# Minibinder variants against the RimM PRC barrel domain

Target sequence: EDCYYEADIVGCTVYDENEKQLGNIDEIIHTGSNDVYWIKGPNELLIPAIKSVIVDIDVNNKKIIIKPLEVW

Starting binder sequence: SNEERRRKPTAKEIEKELNKMTTKRLEKLEEQILQLIAILEHAIKFGKISNETRQELIDVLSKALMILGVVQRVIPRAIANGNQ

The two are predicted to dock like this:
Amino acid sequence: EDCYYEADIVGCTVYDENEKQLGNIDEIIHTGSNDVYWIKGPNELLIPAIKSVIVDIDVNNKKIIIKPLEVW
Amino acid sequence: SNEERRRKPTAKEIEKELNKMTTKRLEKLEEQILQLIAILEHAIKFGKISNETRQELIDVLSKALMILGVVQRVIPRAIANGNQ
């Protein structure tokens, strides 16, 4: 019950750390230990679900905050 | 252990999922994964990041390259089969 993140992740709204809405999680590409989230929004975007990118996941509010790789 | 499956998807398992996609969706995925690869390579080479973060990016890059290879194999097959 506590580890039900795949079904909880699809459909979440994704924001960057500046509160800019990036889109919604459409699909998860499973690569083993590090999934890749495919985000549908103004542009499609792939983000790796790794701890240096994922700032916060709030499954109750269907909200994910990320640090986009392009700013590194 | 039988409830906690720690599976490493093979290229064959990923190919099975990609065979379900239209040619247009596959081409979009290829575009996006090429962009991801470029960003990862730049961050790995030039980023001011910890060794731990660098290793995470290297691991993601490895998987992205494997997925790209599968996508590039599937696209001509999807075209030949008339998948729309």

The target was the PRC barrel domain of ribosome maturation factor RimM from Clostridium novyi, and the binder was an 84-residue minibinder. All structures and binding outcomes here were computed, not measured.

In the starting model, binder helix 2 lay across the target's strand residues Trp38 and Leu46, with acidic Asp26, Glu27 and Glu44 nearby, and reached its Leu69. Helix 3 met target Thr31, Pro48, Trp72 and the loop from Ile50 to Ser52. Each step changed one binder residue in the baseline, meaning the best design so far, and was compared with that baseline.

## 1. Leu29Phe

The Leu29Phe variant's predicted affinity for the target decreased. Leu29, on helix 2, had rested against target Trp38, whereas the variant could not be placed confidently on the target. The larger ring may have been hard to accommodate in this sequence.

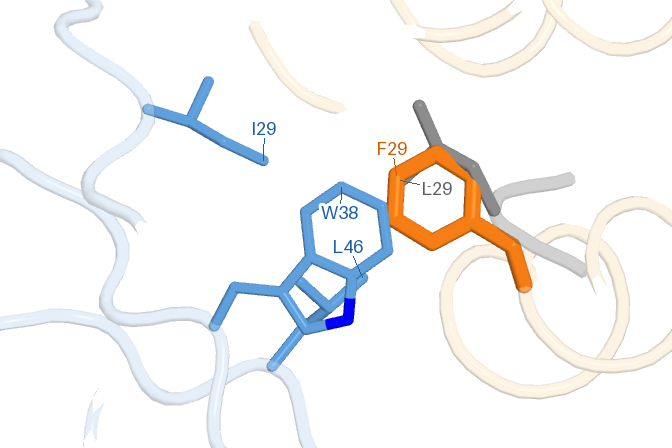
Leu29Phe, with the old side chain in gray, the new one in orange and target Ile29, Trp38 and Leu46 in blue. Here and below, any dashes link polar atoms that lie close in one sampled model; a bond that most other predictions lack is treated as absent in the text.

## 2. Glu56Leu

With Glu56Leu in the binder, predicted binding went down sharply. Glu56 on helix 3 had lain against target Ile50 and Lys51, and leucine gave no reliable complex. This partly polar loop probably favored a side chain that could carry negative charge or accept hydrogen bonds.

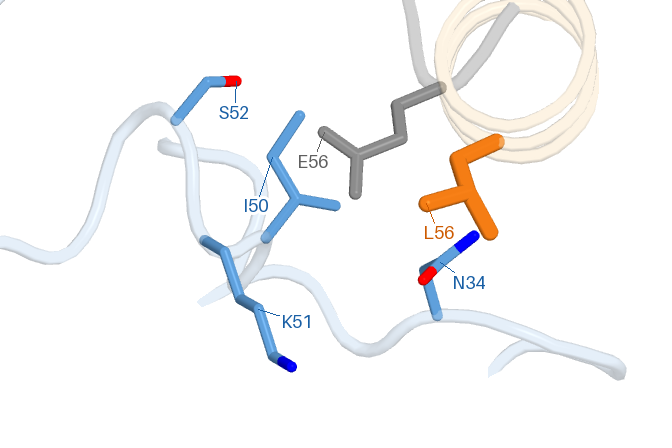
Glu56Leu beside target Asn34, Ile50, Lys51 and Ser52.

## 3. Thr53Leu

After Thr53Leu, the binder showed a large loss in predicted affinity relative to the baseline. Thr53 on helix 3 had fitted against target Ser52 and Trp72, but the variant's placement was uncertain. Leucine added bulk and removed a hydroxyl, and either could have mattered.

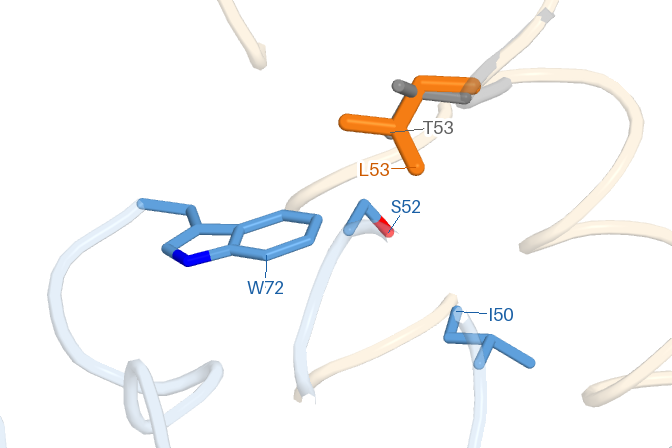
Thr53Leu, overlaid on the baseline pose, with target Ile50, Ser52 and Trp72.

## 4. Val60Leu

The Val60Leu variant's computed affinity fell steeply. Val60 on helix 3 had sat against target Pro48, and no dependable arrangement emerged with leucine. A longer side chain may have held the helix away from the surface.

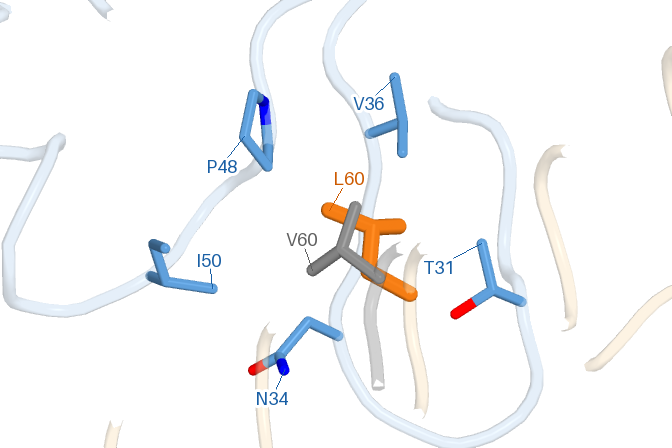
Val60Leu among target Thr31, Asn34, Val36, Pro48 and Ile50.

## 5. Gln32Leu

When Gln32Leu was made, predicted binding went up greatly, and the variant became the baseline. Gln32 on helix 2 had contacted target Glu44 and Leu46. Leucine kept both and added Trp38, suggesting that a nonpolar side chain suited this hydrophobic patch better than an amide.

Elsewhere, binder Pro9 lost contact with target Thr31 and Gly32, and binder Arg25 came near the like charge of target Lys40. Any cost of these shifts was apparently outweighed.

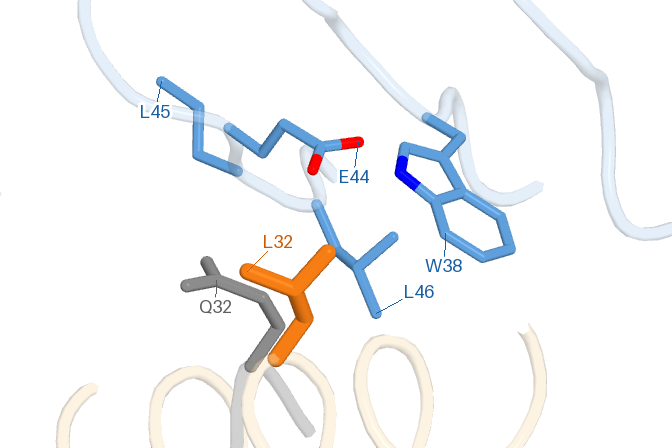
Gln32Leu with target Trp38, Glu44, Leu45 and Leu46.

## 6. Leu32Tyr

After Leu32Tyr, modelled affinity dropped far below the baseline. Leucine's packing against target Trp38, Glu44 and Leu46 gave way to an uncertain complex. Taken with the glutamine result, this suggested a need for a nonpolar side chain of moderate size.

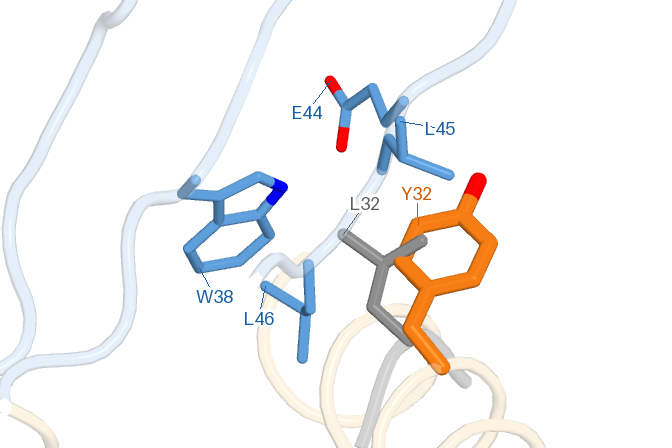
Leu32Tyr with target Trp38, Glu44, Leu45 and Leu46.

## 7. Val60Ile

The Val60Ile variant's predicted affinity decreased. In this baseline Val60 touched target Asn34, Pro48 and Ile50, and isoleucine lost Ile50. Binder Leu36 gained packing against target Pro48, but a hydrogen bond from binder Glu56 to target Ser52 disappeared. As with leucine, one extra carbon seemed too much at position 60.

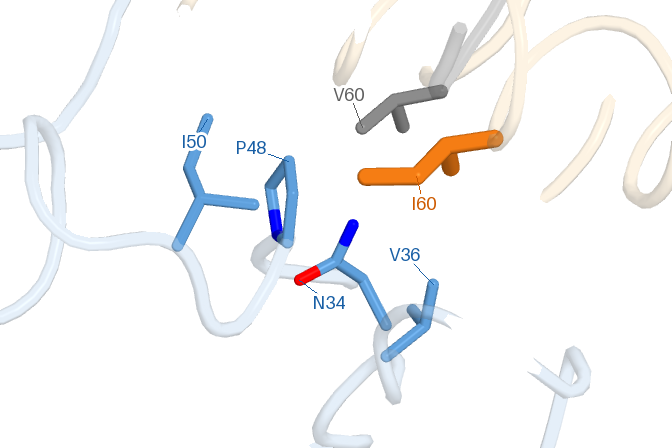
Val60Ile near target Asn34, Val36, Pro48 and Ile50.

## 8. Lys63Thr

With Lys63Thr, computed binding went down. Lys63 on helix 3 had leaned on target Thr31, and threonine kept that contact while hydrogen bonding to its backbone. The binder shifted, bringing its Leu36 onto target Val36 and its Leu57 onto target Ile50, but breaking the bond from its Glu56 to target Ser52. The rearrangement may have cost more than it gained.

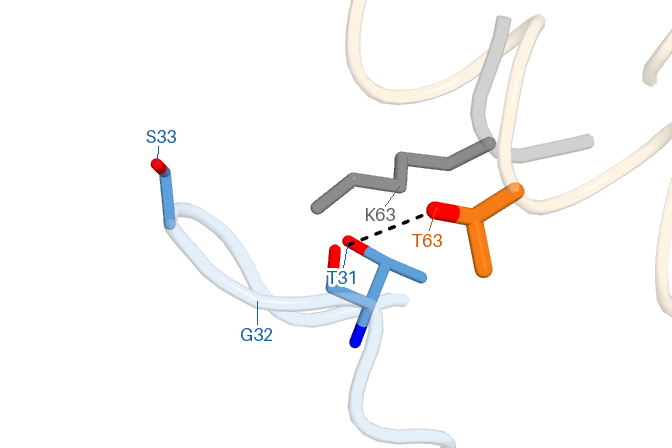
Lys63Thr beside target Thr31, Gly32 and Ser33.

## 9. Leu29Pro

After Leu29Pro, the binder showed a large predicted loss in affinity. Leu29 had covered target Trp38 and Leu46, and the variant had no convincing bound position. Proline lacks a backbone amide hydrogen, so it probably disrupted helix 2 as well as removing that packing.

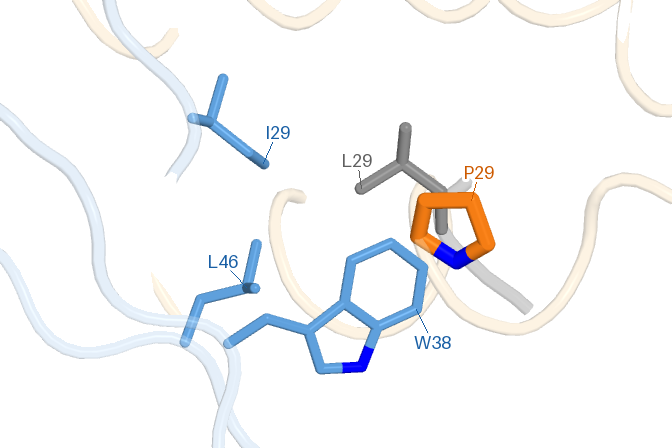
Leu29Pro, overlaid on the baseline pose, with target Ile29, Trp38 and Leu46.

## 10. Met66Leu

The Met66Leu variant's predicted affinity was roughly maintained, and the change was not kept. Neither side chain at this helix 3 position touched the target consistently. Contacts from binder Pro9 to target Thr31 and binder Lys28 to target Trp38 appeared without evident benefit.

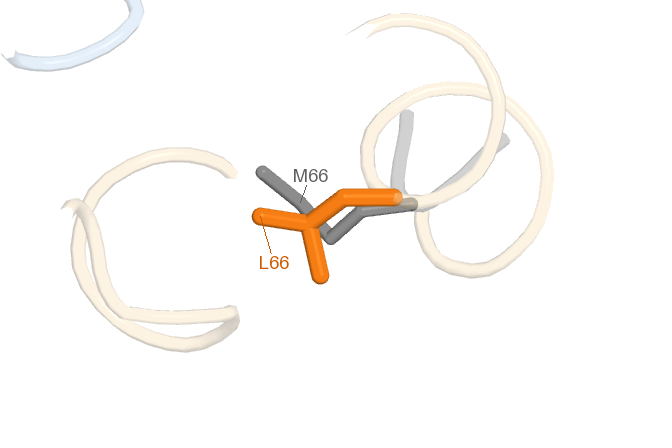
Met66Leu, with no target residue near enough to draw.

## 11. Ile39Phe

When Ile39Phe was made, modelled binding went down. Ile39 on helix 2 had packed against target Leu69, whereas phenylalanine only grazed target Val71. Binder Glu56 also lost its hydrogen bond to target Ser52. The flat ring seemed a poor substitute for the branched side chain.

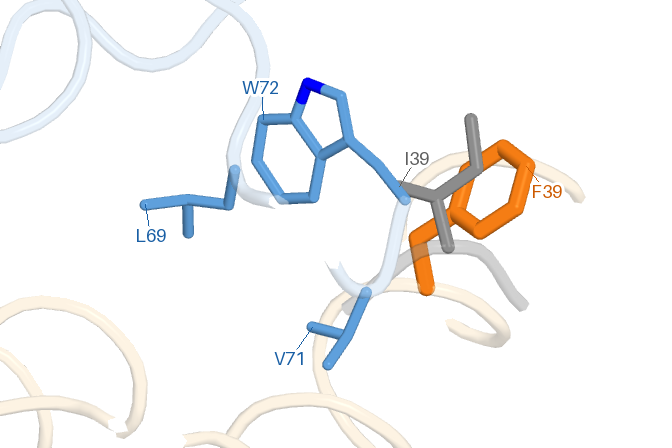
Ile39Phe near target Leu69, Val71 and Trp72.

## 12. Leu36Val

After Leu36Val, predicted affinity was far lower than the baseline's. Leu36 on helix 2 had only brushed target Leu46 and Pro48, while valine packed against Leu46. Binder Lys28, Leu40 and Ala43 gained contacts with target Trp38, Leu69 and Trp72 respectively, and binder Lys63 left target Thr31. These contacts did not explain so large a loss, though valine's lower helix propensity may have contributed.

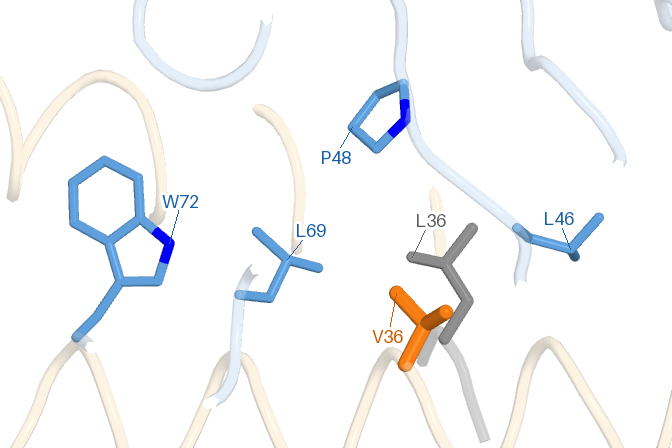
Leu36Val with target Leu46, Pro48, Leu69 and Trp72.

## 13. Leu29Phe

On the baseline carrying Leu32, the Leu29Phe variant's computed affinity was about maintained, and Leu29 stayed. Phenylalanine preserved the contacts with target Trp38 and Leu46 and added target Ile29, while binder Ala43 reached target Trp72. The contrast with step 1 suggested that Leu32 steadied the interface enough to tolerate the ring.

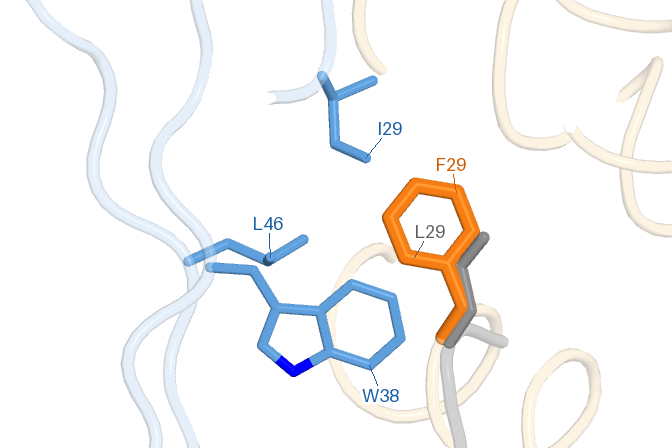
Leu29Phe against target Ile29, Trp38 and Leu46.

## 14. Leu40Tyr

With Leu40Tyr, predicted binding stayed about level, and the baseline was unchanged. Leu40 on helix 2 had scarcely reached target Leu69, whereas tyrosine lay against both it and Pro48. Binder Lys28 and Leu29 picked up target Trp38 and Ile29 respectively, and binder Thr53 hydrogen bonded to target Ser52. There appeared to be room for a ring, but little reward for it.

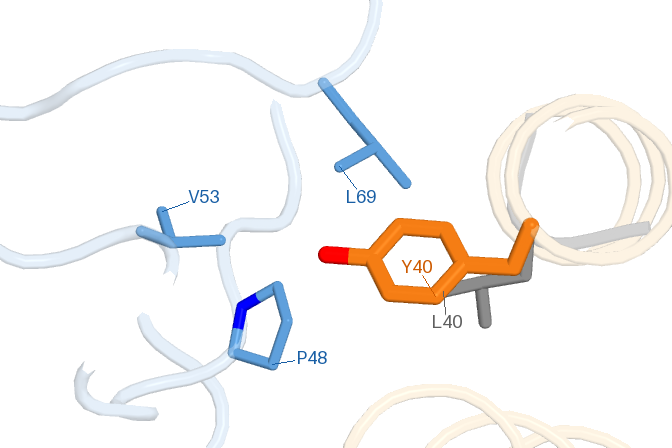
Leu40Tyr near target Pro48, Val53 and Leu69.

## 15. Arg25Leu

After Arg25Leu, the binder showed a severe loss in predicted affinity. Arg25 on helix 2 had formed salt bridges with target Asp26 and Glu27 and lain against Trp38. Leucine could not pair with those charges, and the complex became uncertain. The bridges were probably worth more than any repulsion from target Lys40.

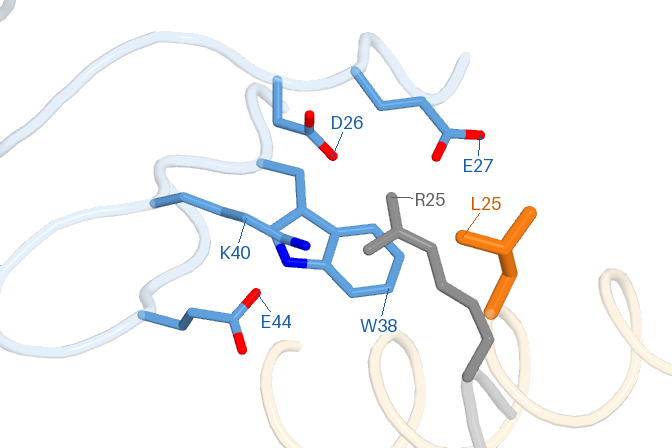
Arg25Leu, overlaid on the baseline pose, with target Asp26, Glu27, Trp38, Lys40 and Glu44.

## 16. Lys63Asp

The Lys63Asp variant's modelled affinity was essentially maintained, so lysine stayed. Where lysine had touched only target Thr31, aspartate packed against Thr31 and Gly32 and hydrogen bonded to Thr31 and the backbone of Ser33 and Asn34. Binder Pro9 also met target Thr31, and binder Lys28 met target Trp38. The new bonds may only have repaid the cost of taking the carboxylate out of water.

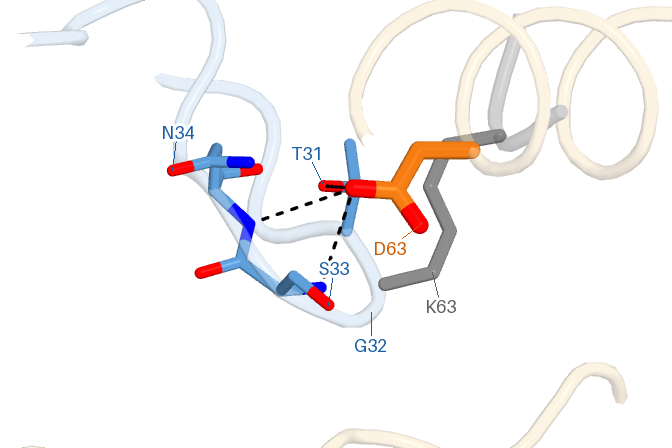
Lys63Asp beside target Thr31, Gly32, Ser33 and Asn34.

## 17. Lys63Tyr

When Lys63Tyr was made, predicted binding went down. Tyrosine spread beyond target Thr31 to Ile29 and His30, hydrogen bonding to the His30 backbone. As with threonine, binder Leu57 gained target Ile50 while binder Glu56 lost its bond to target Ser52. Aspartate had spared that bond, which might explain why it fared better than either.

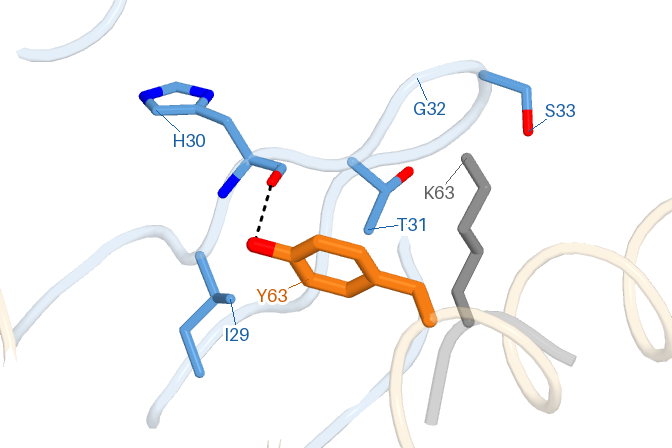
Lys63Tyr along target Ile29, His30, Thr31, Gly32 and Ser33.

## 18. Pro9Arg

After Pro9Arg, the binder showed a gain in predicted affinity over the baseline, and the change was kept. Neither residue at this loop position held a consistent contact with the target, although binder Leu29 and Ile67 both gained packing against target Ile29. The effect may have been indirect, and the contacts did not establish its cause.

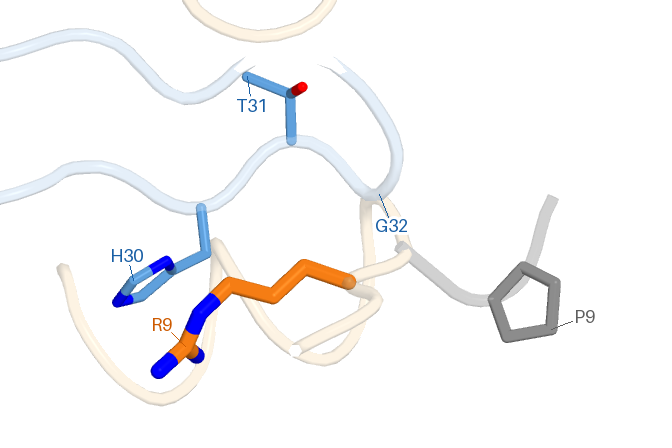
Pro9Arg, with the previous binder overlaid on the new pose, near target His30, Thr31 and Gly32.

## The best design and what the predictions favored

The best design carried Pro9Arg/Gln32Leu. It was predicted to bind far better than the starting binder, through a confidently modelled interface.

Final binder sequence: SNEERRRKRTAKEIEKELNKMTTKRLEKLEELILQLIAILEHAIKFGKISNETRQELIDVLSKALMILGVVQRVIPRAIANGNQ

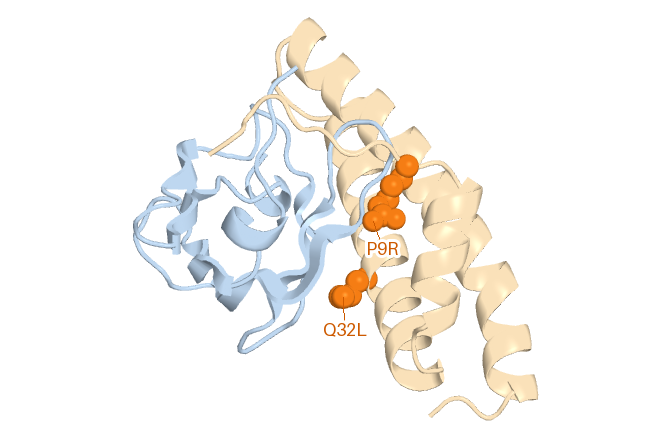
The final complex, with the target in pale blue, the binder in pale orange and the Pro9Arg/Gln32Leu side chains as orange spheres.

On helix 2, the predictions favored aliphatic side chains over the target's Trp38 and Leu46 patch, with binder Leu32 supported by Leu29 and Ile33. They also favored keeping binder Arg25 opposite target Asp26 and Glu27, binder Ile39 against target Leu69, and leucine at binder position 36. On helix 3, they favored compact Thr53 and Val60, against target Trp72 and Pro48 respectively, and a Glu56 able to hydrogen bond to target Ser52. Lysine or aspartate served at binder position 63, and arginine outperformed proline at position 9.

The predictions argued against replacing the binder's Arg25, Thr53 or Glu56 with leucine, enlarging its Val60, or shortening its Leu36 to valine. They also disfavored proline at 29, aromatic rings at 32 and 39, and threonine or tyrosine at 63. Added contacts alone were a poor guide, since several variants touched the target in new places with no gain in predicted affinity.